# Mutating a nanobody against PhnG

The target is alpha-D-ribose 1-methylphosphonate 5-triphosphate synthase subunit PhnG.

Target sequence: MTGTATEDTLSREERASLLARALPEELEPLAEETLARKGDPVVLSGPEVGMVMMQVREPVAAERFYLGEVLVTRTEVELGGHRGWCMRLGDDRQAALAAAILDAAAEAPDGADRASVEALCRRVAEREARAARAEWAEIAPTEVRFEELDS

Starting nanobody, numbered sequentially: EVQLLESGGGEVQPGGSLRLSCAASGFTLSKYSMSWYRQAPGKQREWVSIITRGGRIQYAESVKGRFTISRDNAKNTLYLQMSSLRAEDTAVYYCARGDGFGAFARFEAFYDYWGQGTLVTVKP

Backbone model:
Amino acid sequence: MTGTATEDTLSREERASLLARALPEELEPLAEETLARKGDPVVLSGPEVGMVMMQVREPVAAERFYLGEVLVTRTEVELGGHRGWCMRLGDDRQAALAAAILDAAAEAPDGADRASVEALCRRVAEREARAARAEWAEIAPTEVRFEELDS
Amino acid sequence: EVQLLESGGGEVQPGGSLRLSCAASGFTLSKYSMSWYRQAPGKQREWVSIITRGGRIQYAESVKGRFTISRDNAKNTLYLQMSSLRAEDTAVYYCARGDGFGAFARFEAFYDYWGQGTLVTVKP
């Protein structure tokens, strides 16, 4: 099924992104339940911590510049014939592995694991939306300052 | 420097007992999950037992009821008490340090330091 709407609102790319930002206490219990049902994955790479140079593209000139070095953890697994992958900020190797396991589990054709994973992803999205609303409330008094700094 | 030194291996008759020790240095043993693994000649290394940083203990099915893992935090030492030994227990036994939790603590990918191993031989 490609390029058409599905019953859920999350693409695999969206799921993987939300899993990468989920908390360890959200990921690990669900991943443990998944392993109990499906057995252990084959760990294809990692979990390995590395450093990346964070770059941004300047919006007008489209030039790149570096913000600094950040720790990332990446891993890839195979579970039940499906690949799962995670790259997340920080050095939490177990959370990265848990996320990759859930990414793989969500690809299973029966859909039960996908539903559980998507429920977790919706919780992450709701938490981020709540935080964004709170941040906007704090930003509103600084909009004048922001324009002064940019102009 | 992190080091793990196993000792206590040797030859034993079937039904006999041995106690393996793993002295840890360079880190606090109780802050990590600690496992015993073993490798018989010509076979893949297999997990035997774990004590997690939280104190949860698990055993491979093949050794349940016969092996007991423990640790002495004051001596920074991990132990494996082996009893009712069988010919199939003949292997090199390894102590390993890992940083996994819960169901993840048994994944070999989380074990970054390994001892040199100690040989256990159960005579036919």

Every structure and binding effect here is computed rather than measured.

## F101->L and F107->P

Do F101->L and F107->P, in the nanobody's CDR3 loop, change binding at all? Not really: the prediction is about level. Proline loses F107's packing against target L35, D40, P41 and L97. The pose shifts, and binder R53 and R56 form salt bridges that may compensate. The starting sequence remains the working design.

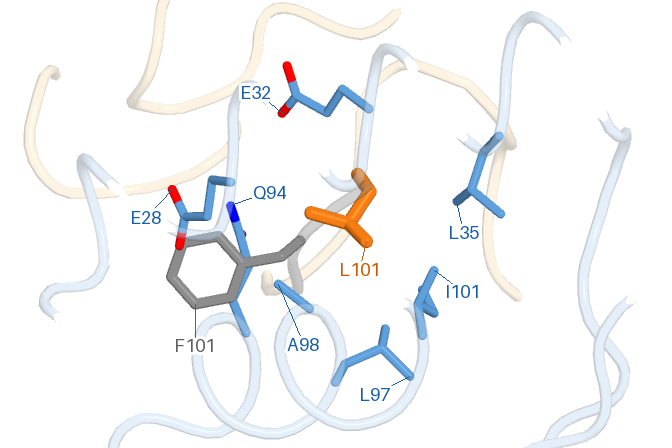
F101->L near target E32, Q94 and L97, with the old binder laid onto the new pose (old side chain gray, new orange, target residues blue). Each close-up shows one of several predicted models, with close polar atoms joined by dashes; a bond that most other predictions lack is treated as absent in the text.

## F101->I and G102->Y

Can a candidate with F101->I and G102->Y out-bind the working design? No, it is predicted to fall far short. F101 rests against target Q94 and G102 grazes target E32, but the candidate cannot be placed reliably, leaving the cause unclear.

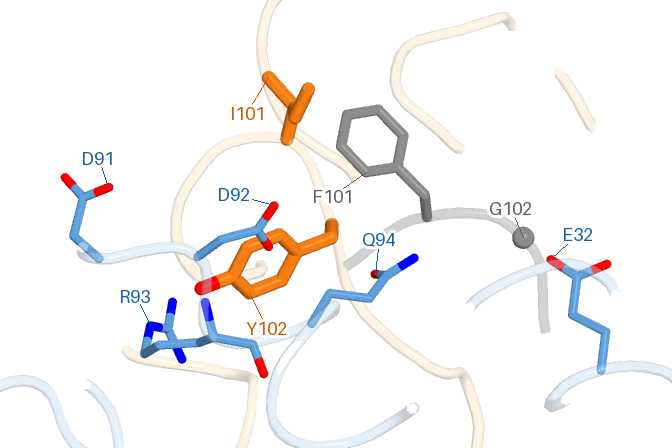
F101->I and G102->Y laid onto the earlier pose, near target E32, R93 and Q94.

## G100->A

Does G100->A make the nanobody stick better? No, predicted binding worsens. Glycine only brushes target Q94, and the alanine candidate has no dependable pose. This version of the loop may need glycine's flexibility.

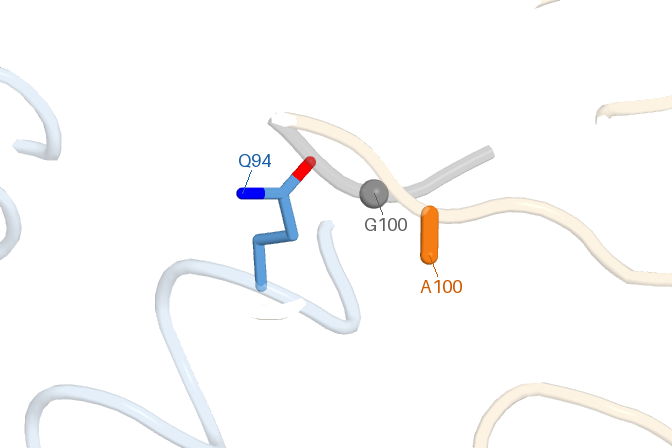
G100->A beside target Q94.

## R106->P

Does R106->P do anything to binding? Yes, it is predicted to weaken it. Arginine hardly meets target D40, so proline's constraint on the backbone may matter more than any lost contact, though there is no trustworthy pose to check.

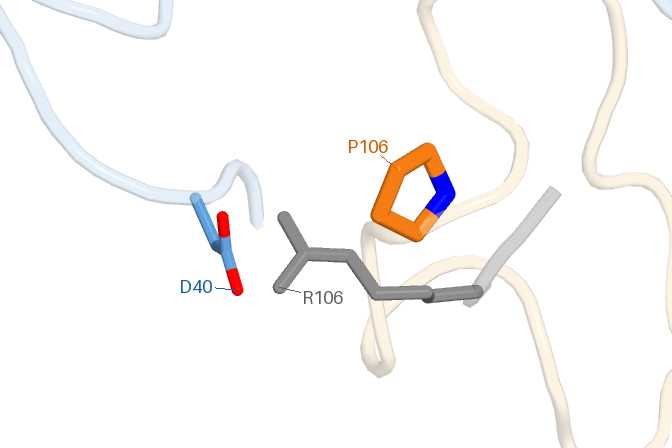
R106->P beside target D40.

## F101->T

Can F101->T beat the working design? Yes, by a large predicted margin. The backbone hydrogen bond to target Q94 survives, and threonine replaces the ring's packing with a side-chain hydrogen bond. A small hydroxyl-bearing residue probably suits glutamine's polar amide better. This becomes the working design.

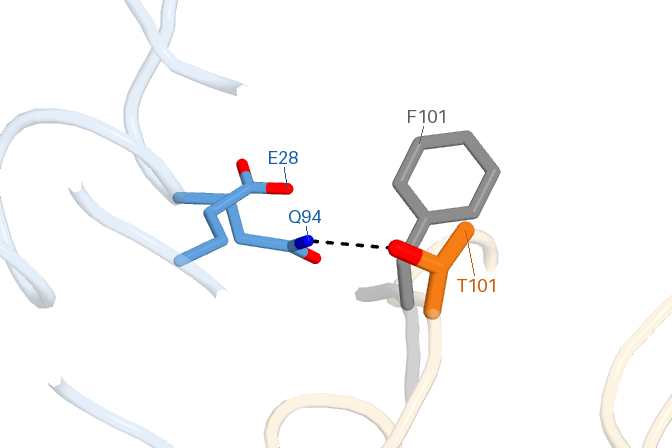
F101->T near target E28 and Q94.

## T101->I and F110->Y

Do T101->I and F110->Y improve the grip? No, computed binding is far worse. Isoleucine lacks the hydroxyl that bonds to target Q94, while tyrosine adds one to a ring nestled against target P47, R93, Q94 and L97. Either could hurt, and no reliable pose emerges.

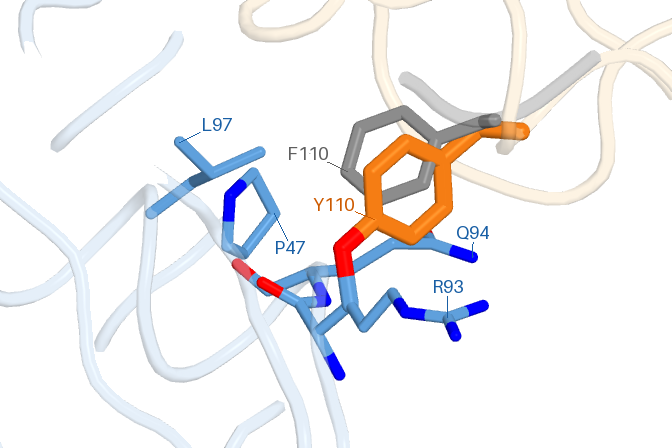
F110->Y among target P47, R93, Q94 and L97.

## G100->A and F107->I

Do G100->A and F107->I affect binding? Yes, they strengthen it in the prediction. Isoleucine keeps the hydrophobic contacts with target P41 and L97 but gives up L35, D40 and V43, while binder A109 moves from target P47 to V43. A100 still only skims target Q94.

Alanine hurt on its own, which hints that isoleucine drives the gain, but that was before T101 arrived. Both mutations carry forward.

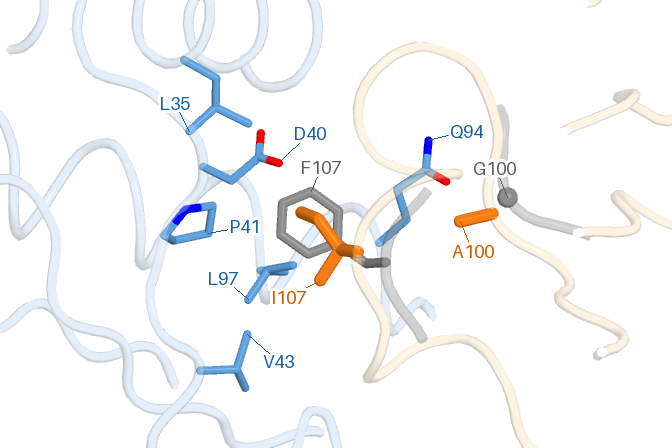
G100->A and F107->I near target P41, V43, Q94 and L97.

## T101->S and A103->L

Can T101->S with A103->L outdo the working design? No, they tie in the prediction. Serine preserves the hydrogen bonding to target Q94. Leucine extends alanine's packing from target E32 to L35 and A36 and adds a backbone hydrogen bond to E32. The extra contact brings no net gain, so neither mutation is kept.

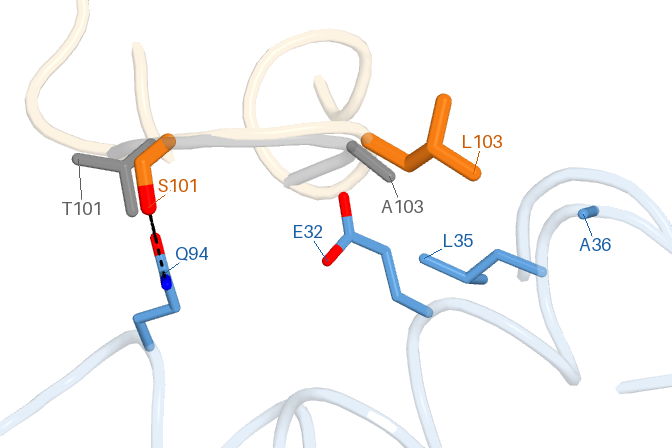
T101->S and A103->L near target E32, L35, A36 and Q94.

## A100->Q and F104->M

Do A100->Q and F104->M help the nanobody hold on? No, it is expected to bind much worse. F104 lies across target E28, A31, E32, Q94 and A98, a helical surface that flexible methionine may cover poorly. Glutamine could also crowd position 100, but without a credible pose both ideas are guesses.

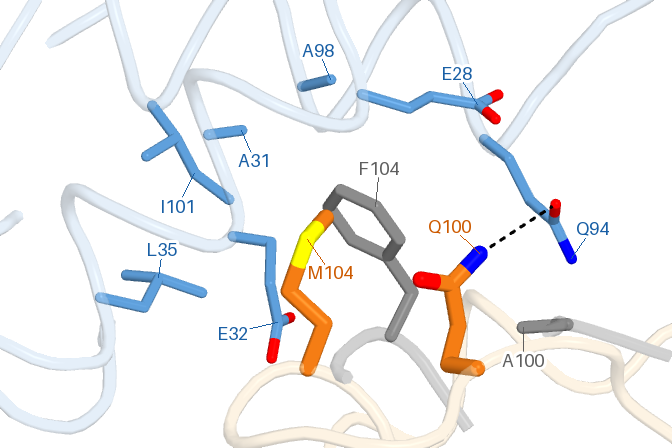
A100->Q and F104->M near target E28, A31, E32, Q94 and A98.

## T101->S

Does T101->S alone make a difference? Yes, modelled binding weakens. Hydrogen bonding to target Q94 persists, but binder F104 trades target E32 for L97. Threonine's methyl group may help seat this loop. The result also suggests that A103->L offset serine's cost in the earlier tie.

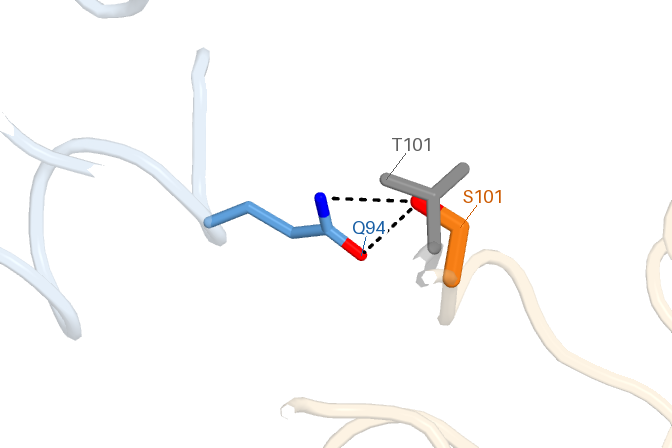
T101->S beside target Q94.

## A100->V and D112->Y

Can A100->V with D112->Y out-bind the working design? No, it is predicted to trail badly. Valine presses more closely on target Q94. Tyrosine lies against target R93 and hydrogen-bonds to the backbone of target P47, but aspartate's salt bridge to R93 disappears, as does binder A109's backbone bond to it. Those losses plausibly outweigh the gains, though valine may share the blame.

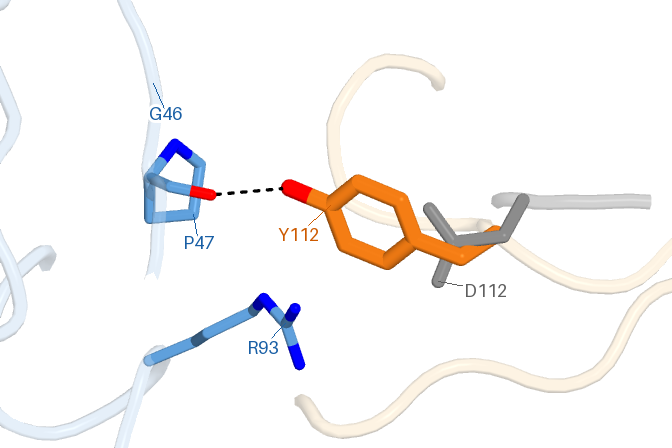
D112->Y near target G46, P47 and R93.

## A100->P and A103->L

Do A100->P and A103->L make a stickier binder? No, predicted binding drops sharply. Leucine again reaches target L35 and A36, this time without the backbone bond to E32, and position 100 still scarcely contacts target Q94. Since leucine was tolerated before, proline's rigidity is the likelier problem.

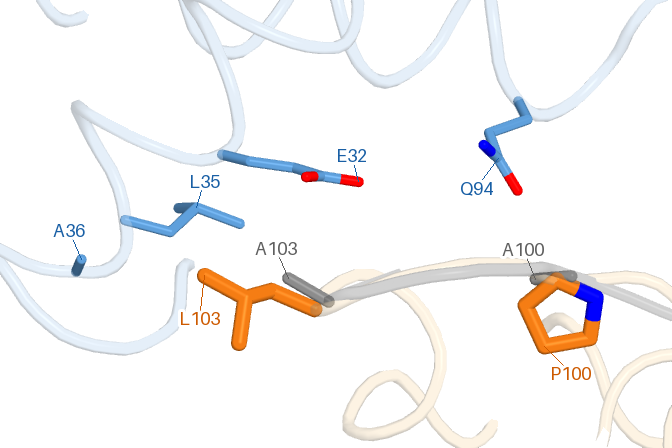
A100->P and A103->L near target E32, L35, A36 and Q94.

## T101->L

Does T101->L matter for binding? Yes, it greatly weakens it in the model. Leucine retains the backbone bond to target Q94 but offers only packing in place of the side-chain hydrogen bond, and binder F104 slips from target E32 to L97. This supports a role for the hydroxyl.

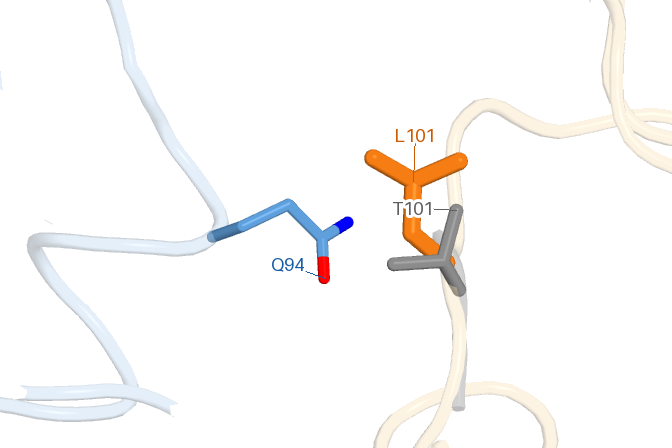
T101->L beside target Q94.

## A109->D

Can A109->D overtake the working design? No, its computed binding is far poorer. Both residues touch target V43 and make a backbone hydrogen bond to target R93, so the contacts don't explain the loss. Placing a charge against hydrophobic valine may be costly.

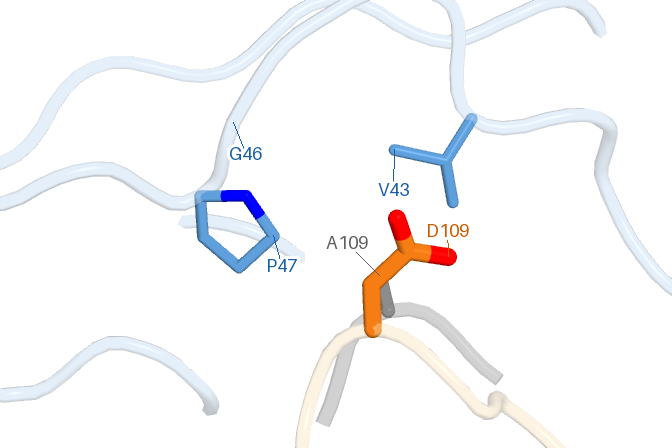
A109->D near target V43, G46 and P47.

## T101->S and F110->L

Do T101->S and F110->L make the nanobody stick better? Yes, predicted binding improves. Serine maintains the bonds to target Q94, and leucine stays against target R93, Q94 and L97 while releasing P47. Binder A103 gains a backbone bond to target E32, and binder D99 loses its salt bridge to R93.

Serine alone hurt this same design, so the credit appears to belong to leucine, whose smaller size may let the loop settle. Both mutations join the working design.

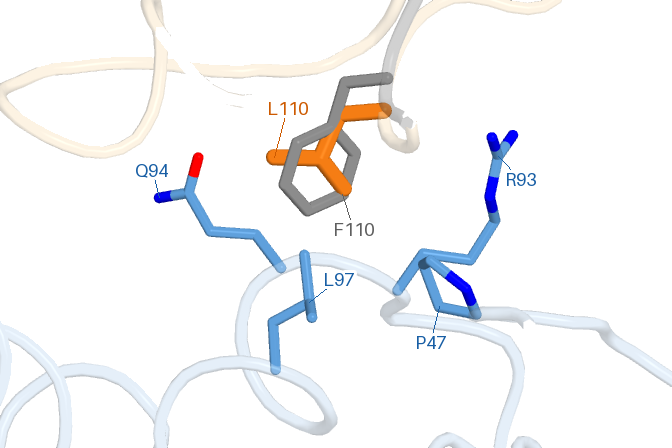
F110->L among target P47, R93, Q94 and L97.

## G102->R and F104->Q

Do G102->R and F104->Q alter binding? Yes, it is predicted to become much weaker. Glycine grazed target E32, but arginine finds no lasting partner. Glutamine touches target Q94 and bonds to its backbone, abandoning the rest of the ring's broad footprint. Binder A103 and A109 also lose their backbone bonds. The missing ring is a plausible cause, though it isn't tested alone.

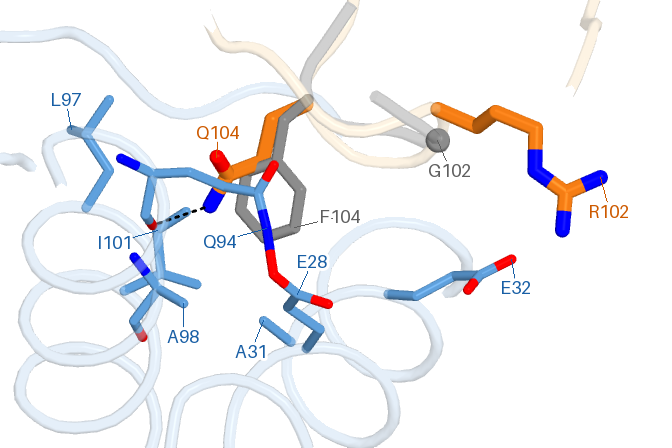
G102->R and F104->Q near target E28, A31, E32, Q94 and A98.

## S101->H and F104->K

Can S101->H with F104->K beat the working design? No, it falls far short in the prediction. Histidine hydrogen-bonds to target Q94, but serine's backbone bond is gone. Lysine forms a salt bridge with target E28 while leaving A31, E32 and A98. Charge pairing may be a poor substitute for that packing, although either mutation could be responsible.

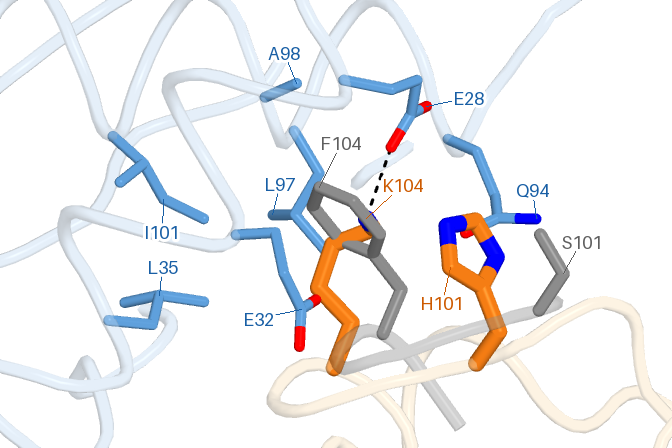
S101->H and F104->K near target E28, E32, Q94 and A98.

## What PhnG wants from a binder

The best design carries G100->A, F101->S, F107->I and F110->L. It is predicted to bind far better than the starting nanobody, with a confidently modelled interface.

Final sequence: EVQLLESGGGEVQPGGSLRLSCAASGFTLSKYSMSWYRQAPGKQREWVSIITRGGRIQYAESVKGRFTISRDNAKNTLYLQMSSLRAEDTAVYYCARGDASGAFARIEALYDYWGQGTLVTVKP

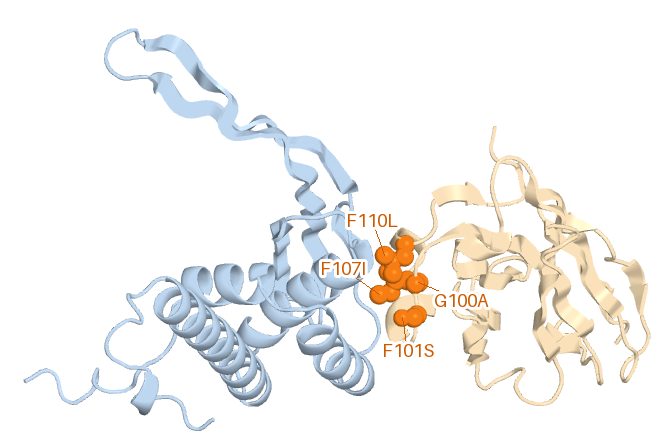
The final complex, with the target pale blue, the binder pale orange and side chains that differ from the start as orange spheres.

CDR3 carries the interface. At binder position 101, the predictions favor a small hydroxyl side chain that hydrogen-bonds to target Q94. The best design uses serine, although threonine wins their only direct comparison. At 104 they favor keeping phenylalanine across the target's helices: every replacement fares badly, though each comes with another mutation.

Around target L97, the predictions favor medium-sized aliphatic side chains, with isoleucine at binder position 107 and leucine at 110. They also favor keeping binder A109 beside target V43, R106 for its final salt bridge with target D40, and D112 as an acidic partner for target R93. Position 103 accepts alanine or leucine against target E32.

The changes to avoid are large side chains at 101, aspartate at 109, proline at 106 and, less certainly, anything bigger than alanine at 100.